How does a binder grip a surface where hydrophobic side chains lie among positive charges and exposed backbone? This site on maltose O-acetyltransferase from Eubacteriales poses that problem: its strands carry aromatic and aliphatic residues alongside arginine and lysine, while its loops add small, polar and charged groups.

Target sequence: MVHFDAKIGNNCRILPNVMIGSKFANGIPDAEPPVIGDNIFIGTSAVVIGRIHIGNNVIIGANSVVTRDVPENSIAVGSPAKIWKRKDI

Starting nanobody: EVQLLESGGGEVQPGGSLRLSCAASGFTFSKTISHWYRQAPGKQREWVSTISPSGETGYAESVKGRFTISRDNAKNTLYLQMSSLRAEDTAVYYCARFGSDNFPQQVWGQGTLVTVKP

Numbering runs sequentially along each chain and follows no antibody scheme. Every structure and every effect on binding here comes from computation, not experiment. Each step is compared with the template, the best design up to that point.

## Step 1: Position 106

The glutamine 106 to aspartate variant is predicted to be a much weaker binder than the template. In CDR3, Gln106 hydrogen-bonds to the backbone of target Ala62. The shorter aspartate may not reach, but the variant has no reliable pose to confirm this.

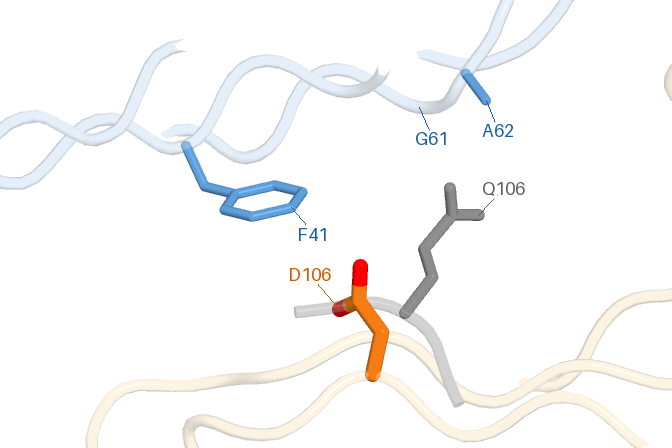
Glutamine 106 (gray) to aspartate (orange), overlaid on the earlier pose, with target Phe41, Gly61 and Ala62 (blue). Here and below, any dashes link polar atoms that lie close in one sampled model; the text counts only contacts that most of the models share.

## Step 2: Position 50

The threonine 50 to glutamate variant's computed affinity decreases sharply. Thr50, in CDR2, rests against target Trp84. The variant cannot be placed with confidence, so the cost of burying a charge there is only a possible explanation.

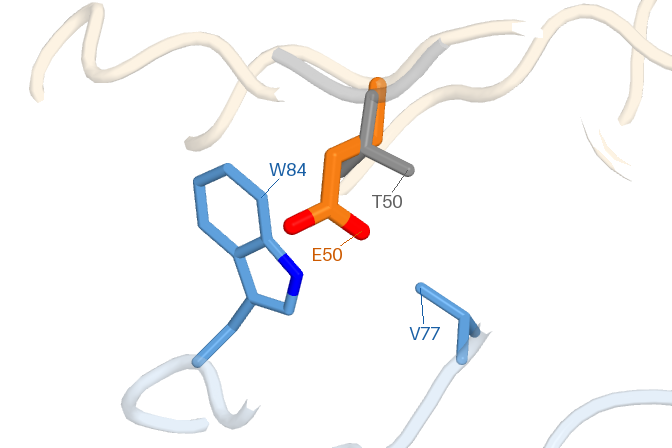
Threonine 50 to glutamate, overlaid on the earlier pose, with target Val77 and Trp84.

## Step 3: Positions 98 and 100

Phenylalanine 98 to isoleucine, together with serine 100 to aspartate, yields a looser predicted binder. In CDR3, Phe98 lies against target Gly61 and Val77, while Ser100 grazes target Arg86. The new pose is uncertain, and the two effects cannot be separated.

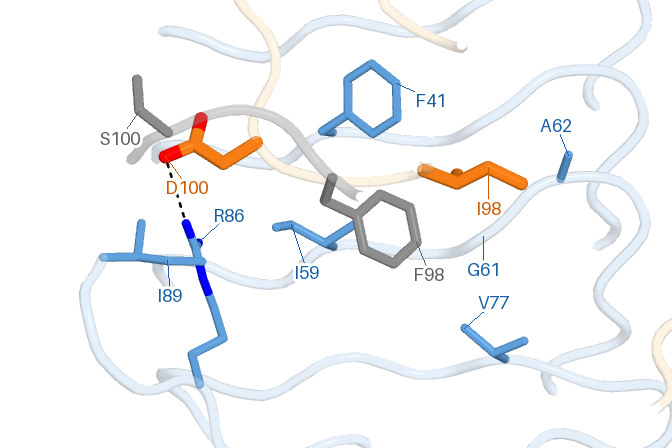
Phenylalanine 98 to isoleucine and serine 100 to aspartate, with target Gly61, Val77 and Arg86.

## Step 4: Position 104

If we change proline 104 to tryptophan, binding is expected to be better. This CDR3 position moves from target Phe41 to target Arg13, and the broad indole plausibly suits arginine's flat guanidinium group. Binder Asp101 loses its salt bridge to target Arg86, and binder Gln105 leaves target Phe41. The variant replaces the starting design as the template.

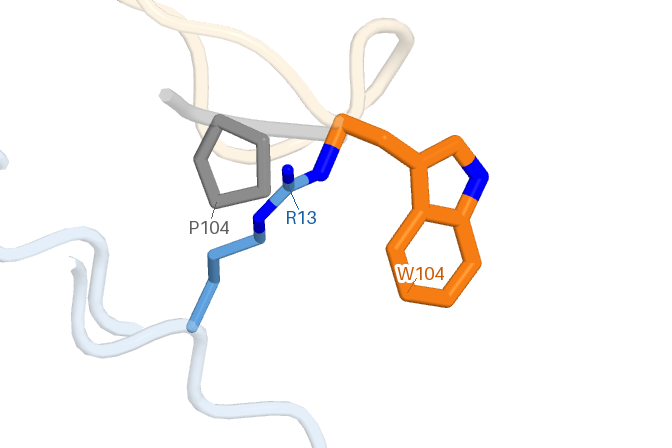
Proline 104 to tryptophan beside target Arg13, with the old binder overlaid on the new pose.

## Step 5: Positions 101 and 106

With aspartate 101 to proline and glutamine 106 to glutamate, predicted affinity goes up. Position 101 trades a marginal contact with target Arg86 for one with target Asp88. In this template, Gln106 touches target Leu15 and hydrogen-bonds to target Thr44, including its backbone. Glu106 keeps these interactions and adds packing against target Phe41. Proline may also stiffen CDR3, but neither substitution can be credited alone. Both are carried forward.

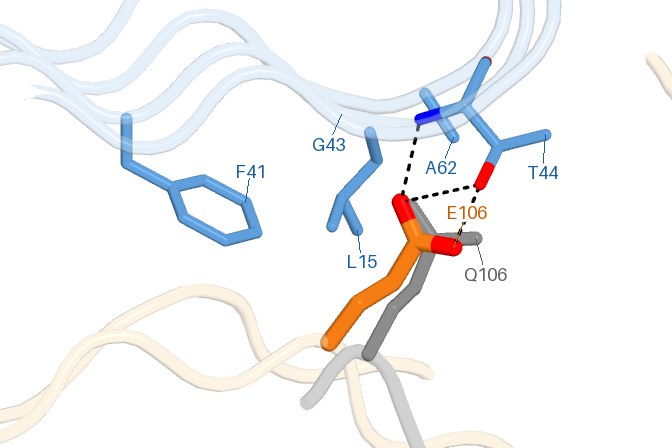
Glutamine 106 to glutamate, with target Leu15, Phe41 and Thr44.

## Step 6: Position 33

With isoleucine 33 to tryptophan in place, the binder is predicted to outperform the template by far. Ile33, in CDR1, meets only target Ile75, whereas Trp33 spans target Ile75, Trp84 and Arg86. Binder Glu56 also gains a salt bridge to target Lys87. These gains apparently outweigh the losses: binder His35 and Phe98 leave target Val77, and binder Thr50 leaves target Trp84. Trp33 joins the template.

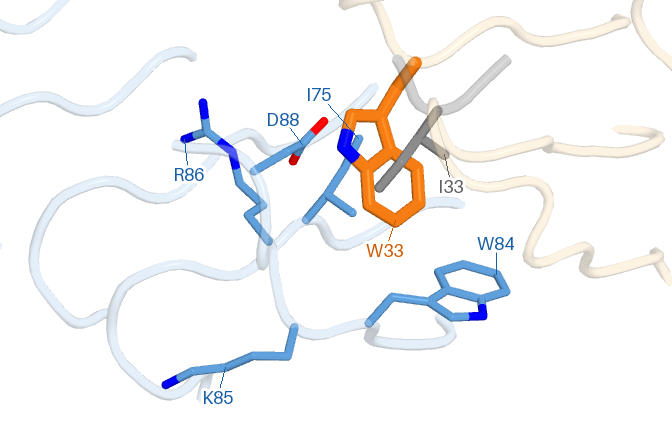
Isoleucine 33 to tryptophan, with target Ile75, Trp84 and Arg86.

## Step 7: Position 98

The phenylalanine 98 to glutamate variant is modelled as a much weaker binder. Phe98 now covers target Phe41, Ile59, Gly61 and Ala62. Glu98 instead lies against target Ile59 and Ile75, which probably offer its carboxylate nothing in exchange for lost water. Binder Trp104 also loses the contacts it has by now made with target Ile40 and Phe41. The template keeps Phe98.

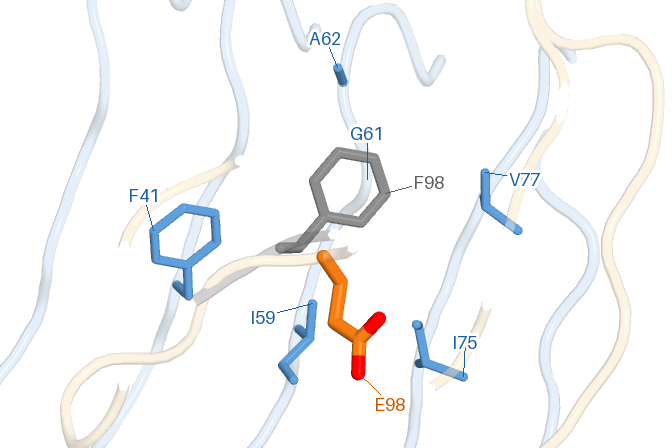
Phenylalanine 98 to glutamate, with target Phe41, Ile59 and Ile75.

## Step 8: Positions 53 and 98

For proline 53 to alanine combined with phenylalanine 98 to methionine, computed affinity decreases greatly. In CDR2, Ala53 gives up proline's contact with target Asp88. Met98 retains target Ile59 and Gly61 but exchanges target Phe41 and Ala62 for Ile75 and Val77. Binder Trp104 again leaves target Ile40 and Phe41. A flexible chain may replace a ring poorly, though either substitution could be responsible. Neither is kept.

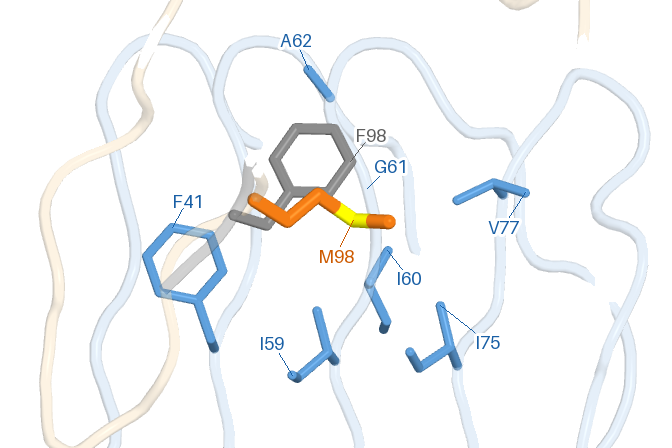
Phenylalanine 98 to methionine, with target Phe41, Ile59, Ile75 and Val77.

## Step 9: Position 98

Phenylalanine 98 to tyrosine yields a looser predicted binder. Tyr98 stays against target Phe41 and Gly61 and hydrogen-bonds to the backbone of target Ala62, but loses target Ile59. Taken with the other variants here, this suggests that the patch prefers a wholly nonpolar ring. Phe98 stays.

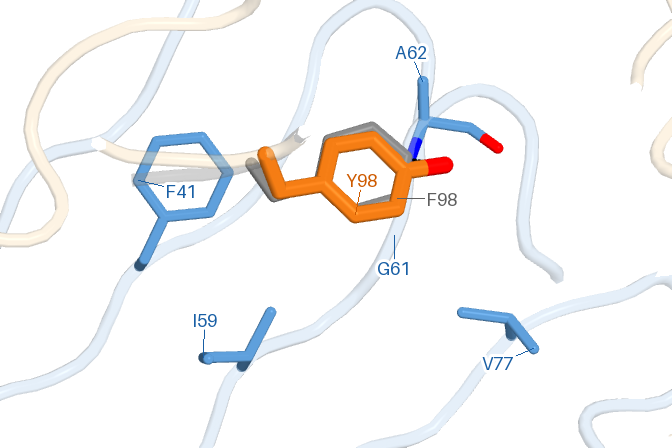
Phenylalanine 98 to tyrosine, with target Phe41, Ile59, Gly61 and Ala62.

## Step 10: Position 34

If we change serine 34 to methionine, binding is expected to be comparable. Neither side chain at this CDR1 position makes lasting contact with the target. Other contacts shift, with binder Phe98 moving from target Phe41 and Ala62 to Ile75 and Val77, for no evident net benefit. The template is unchanged.

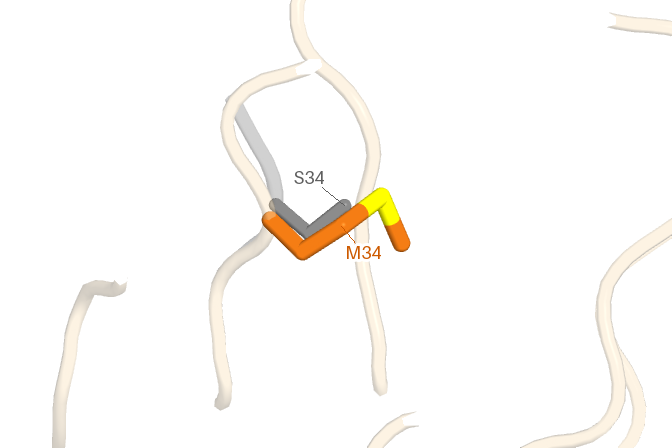
Serine 34 to methionine, with no target residue near enough to draw.

## Step 11: Positions 58 and 99

With glycine 58 to proline and glycine 99 to asparagine, predicted affinity goes down steeply. Pro58, in CDR2, presses against target Trp84, which Gly58 only skims. In CDR3, Gly99 brushes target Phe41 and Ile59, and Asn99 brushes only the latter. These contacts do not explain the drop, although lost backbone freedom at either glycine might. Both glycines stay.

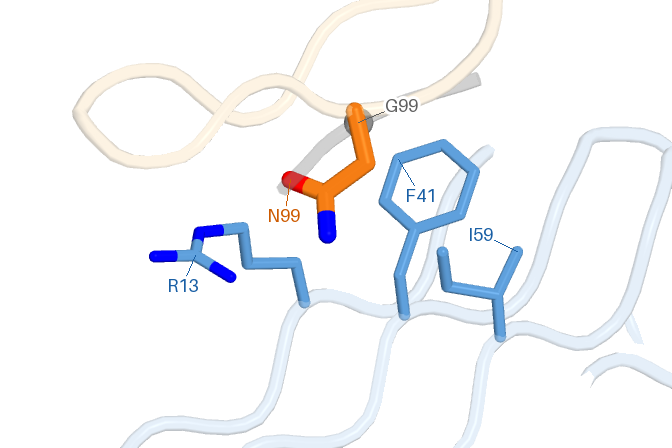
Glycine 99 to asparagine, with target Arg13, Phe41 and Ile59.

## Step 12: Position 33

With tryptophan 33 to phenylalanine in place, the binder is predicted to underperform the template. Phe33 holds target Ile75 and Trp84 but misses target Arg86, and the salt bridge from binder Glu56 to target Lys87 disappears. As in the comparison with isoleucine, the reach of the indole seems to matter. Trp33 is retained.

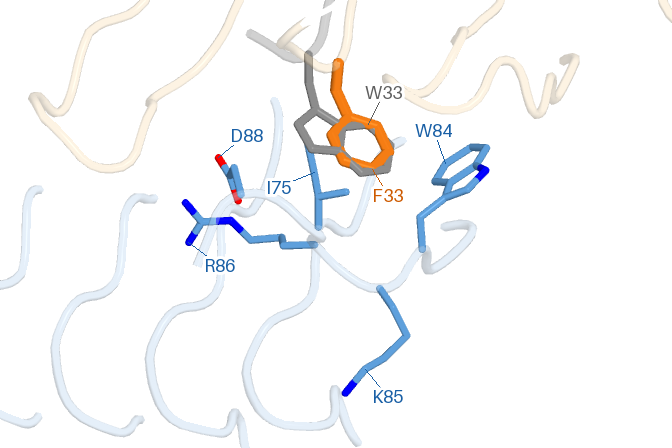
Tryptophan 33 to phenylalanine, with target Ile75, Trp84 and Arg86.

## Step 13: Position 58

The glycine 58 to isoleucine variant is modelled as the weaker binder. Ile58 turns a glancing contact with target Trp84 into packing against both it and target Lys82. Added contact does not account for a loss, but a branched side chain may strain a backbone suited to glycine. The variant is set aside.

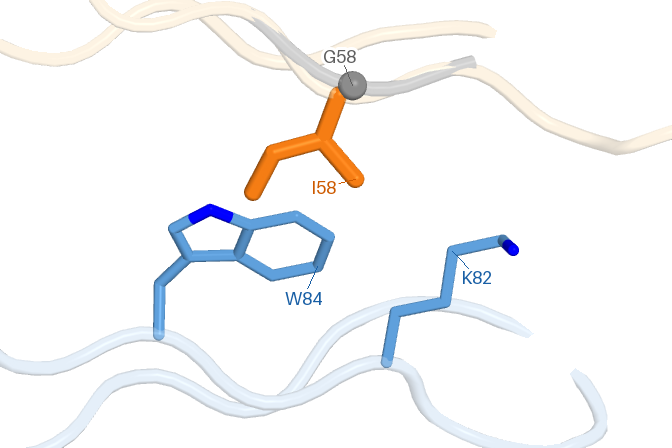
Glycine 58 to isoleucine, with target Lys82 and Trp84.

## Step 14: Position 58

The glycine 58 to phenylalanine variant's computed affinity decreases. Phe58 settles against target Trp84, but binder Trp33 loses that same residue and binder Trp47 loses target Lys82. Despite new contacts elsewhere, bulk here appears to disturb existing packing. The template keeps Gly58.

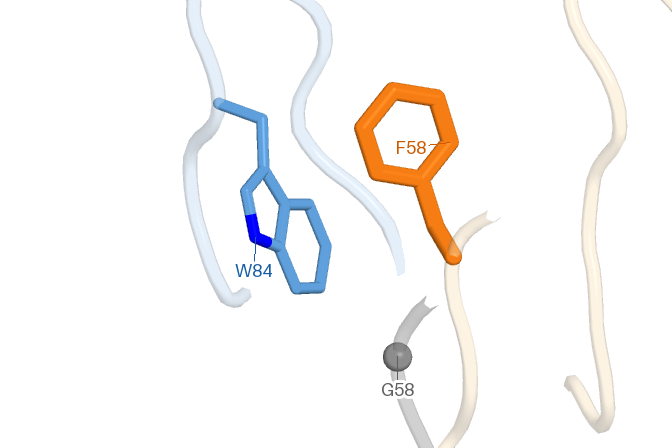
Glycine 58 to phenylalanine, with target Trp84.

## Step 15: Positions 59 and 106

Tyrosine 59 to aspartate, applied with glutamate 106 to tyrosine, yields a far looser predicted binder. In CDR2, Tyr59 lightly touches target Lys82, while Asp59 finds no stable partner. Tyr106 keeps target Leu15 and Phe41 but trades hydrogen bonding with target Thr44 for the backbone of target Ala62. Binder Glu56 also loses its salt bridge. These polar losses may explain the result, though neither substitution is tested alone. Both are dropped.

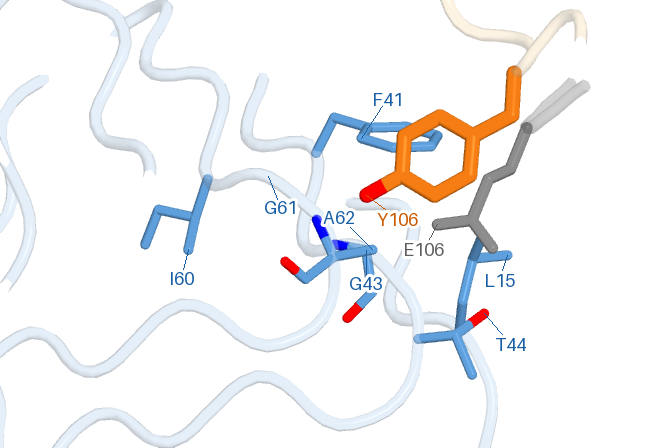
Glutamate 106 to tyrosine, with target Leu15, Phe41, Thr44 and Ala62.

## Step 16: Position 53

If we change proline 53 to arginine, binding is expected to be poorer. Arg53 preserves proline's packing against target Asp88 and adds a salt bridge to it, so the contacts do not explain the outcome. Proline's rigidity may be worth more than the ion pair, and Pro53 stays.

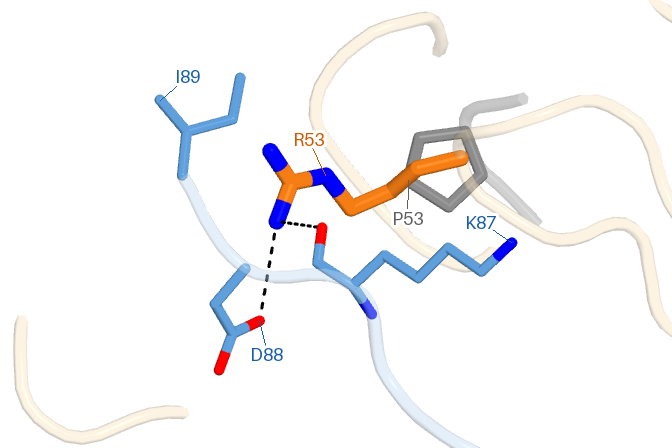
Proline 53 to arginine, with target Lys87, Asp88 and Ile89.

## What the target asks of a binder

The best design is the template from step 6, predicted to bind far better than the start. It carries isoleucine 33 to tryptophan, aspartate 101 to proline, proline 104 to tryptophan and glutamine 106 to glutamate.

Final sequence: EVQLLESGGGEVQPGGSLRLSCAASGFTFSKTWSHWYRQAPGKQREWVSTISPSGETGYAESVKGRFTISRDNAKNTLYLQMSSLRAEDTAVYYCARFGSPNFWQEVWGQGTLVTVKP

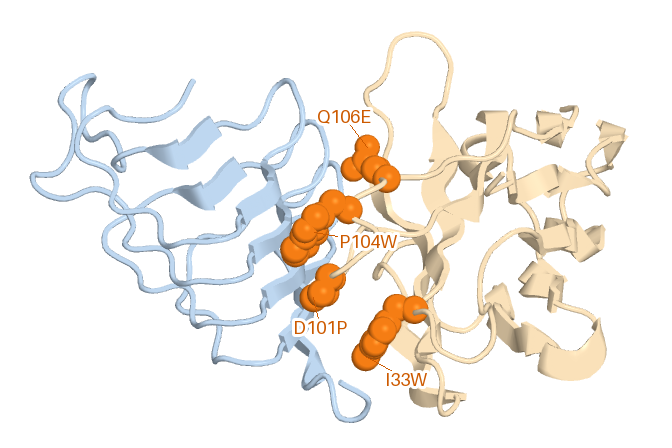
The final complex, with the target pale blue, the binder pale orange and side chains that differ from the start as orange spheres.

The predictions favor an interface carried by aromatic rings. Tryptophan suits the places where hydrophobic surface meets arginine: binder Trp33 covers target Ile75, Trp84 and Arg86, and binder Trp104 covers target Asn11, Arg13, Ile40 and Phe41. At position 98, phenylalanine is preferred against the nonpolar patch around target Phe41 and Ile59. Framework residues Tyr37, Trp47 and Trp108 extend the binder's aromatic surface, though none is varied here.

Polar contacts complete the modelled interface. Position 106 appears to need a side chain that can reach and hydrogen-bond to target Thr44, as glutamate does in the design carrying Pro101. Binder Glu56 and Glu61 pair with target Lys87 and Lys82, respectively.

The predictions also favor keeping the binder's Pro53 and Gly58, even when replacements offer extra contact. They argue against glutamate at positions 50 and 98, tyrosine at 98, aspartate at 106, and shrinking the tryptophan at 33.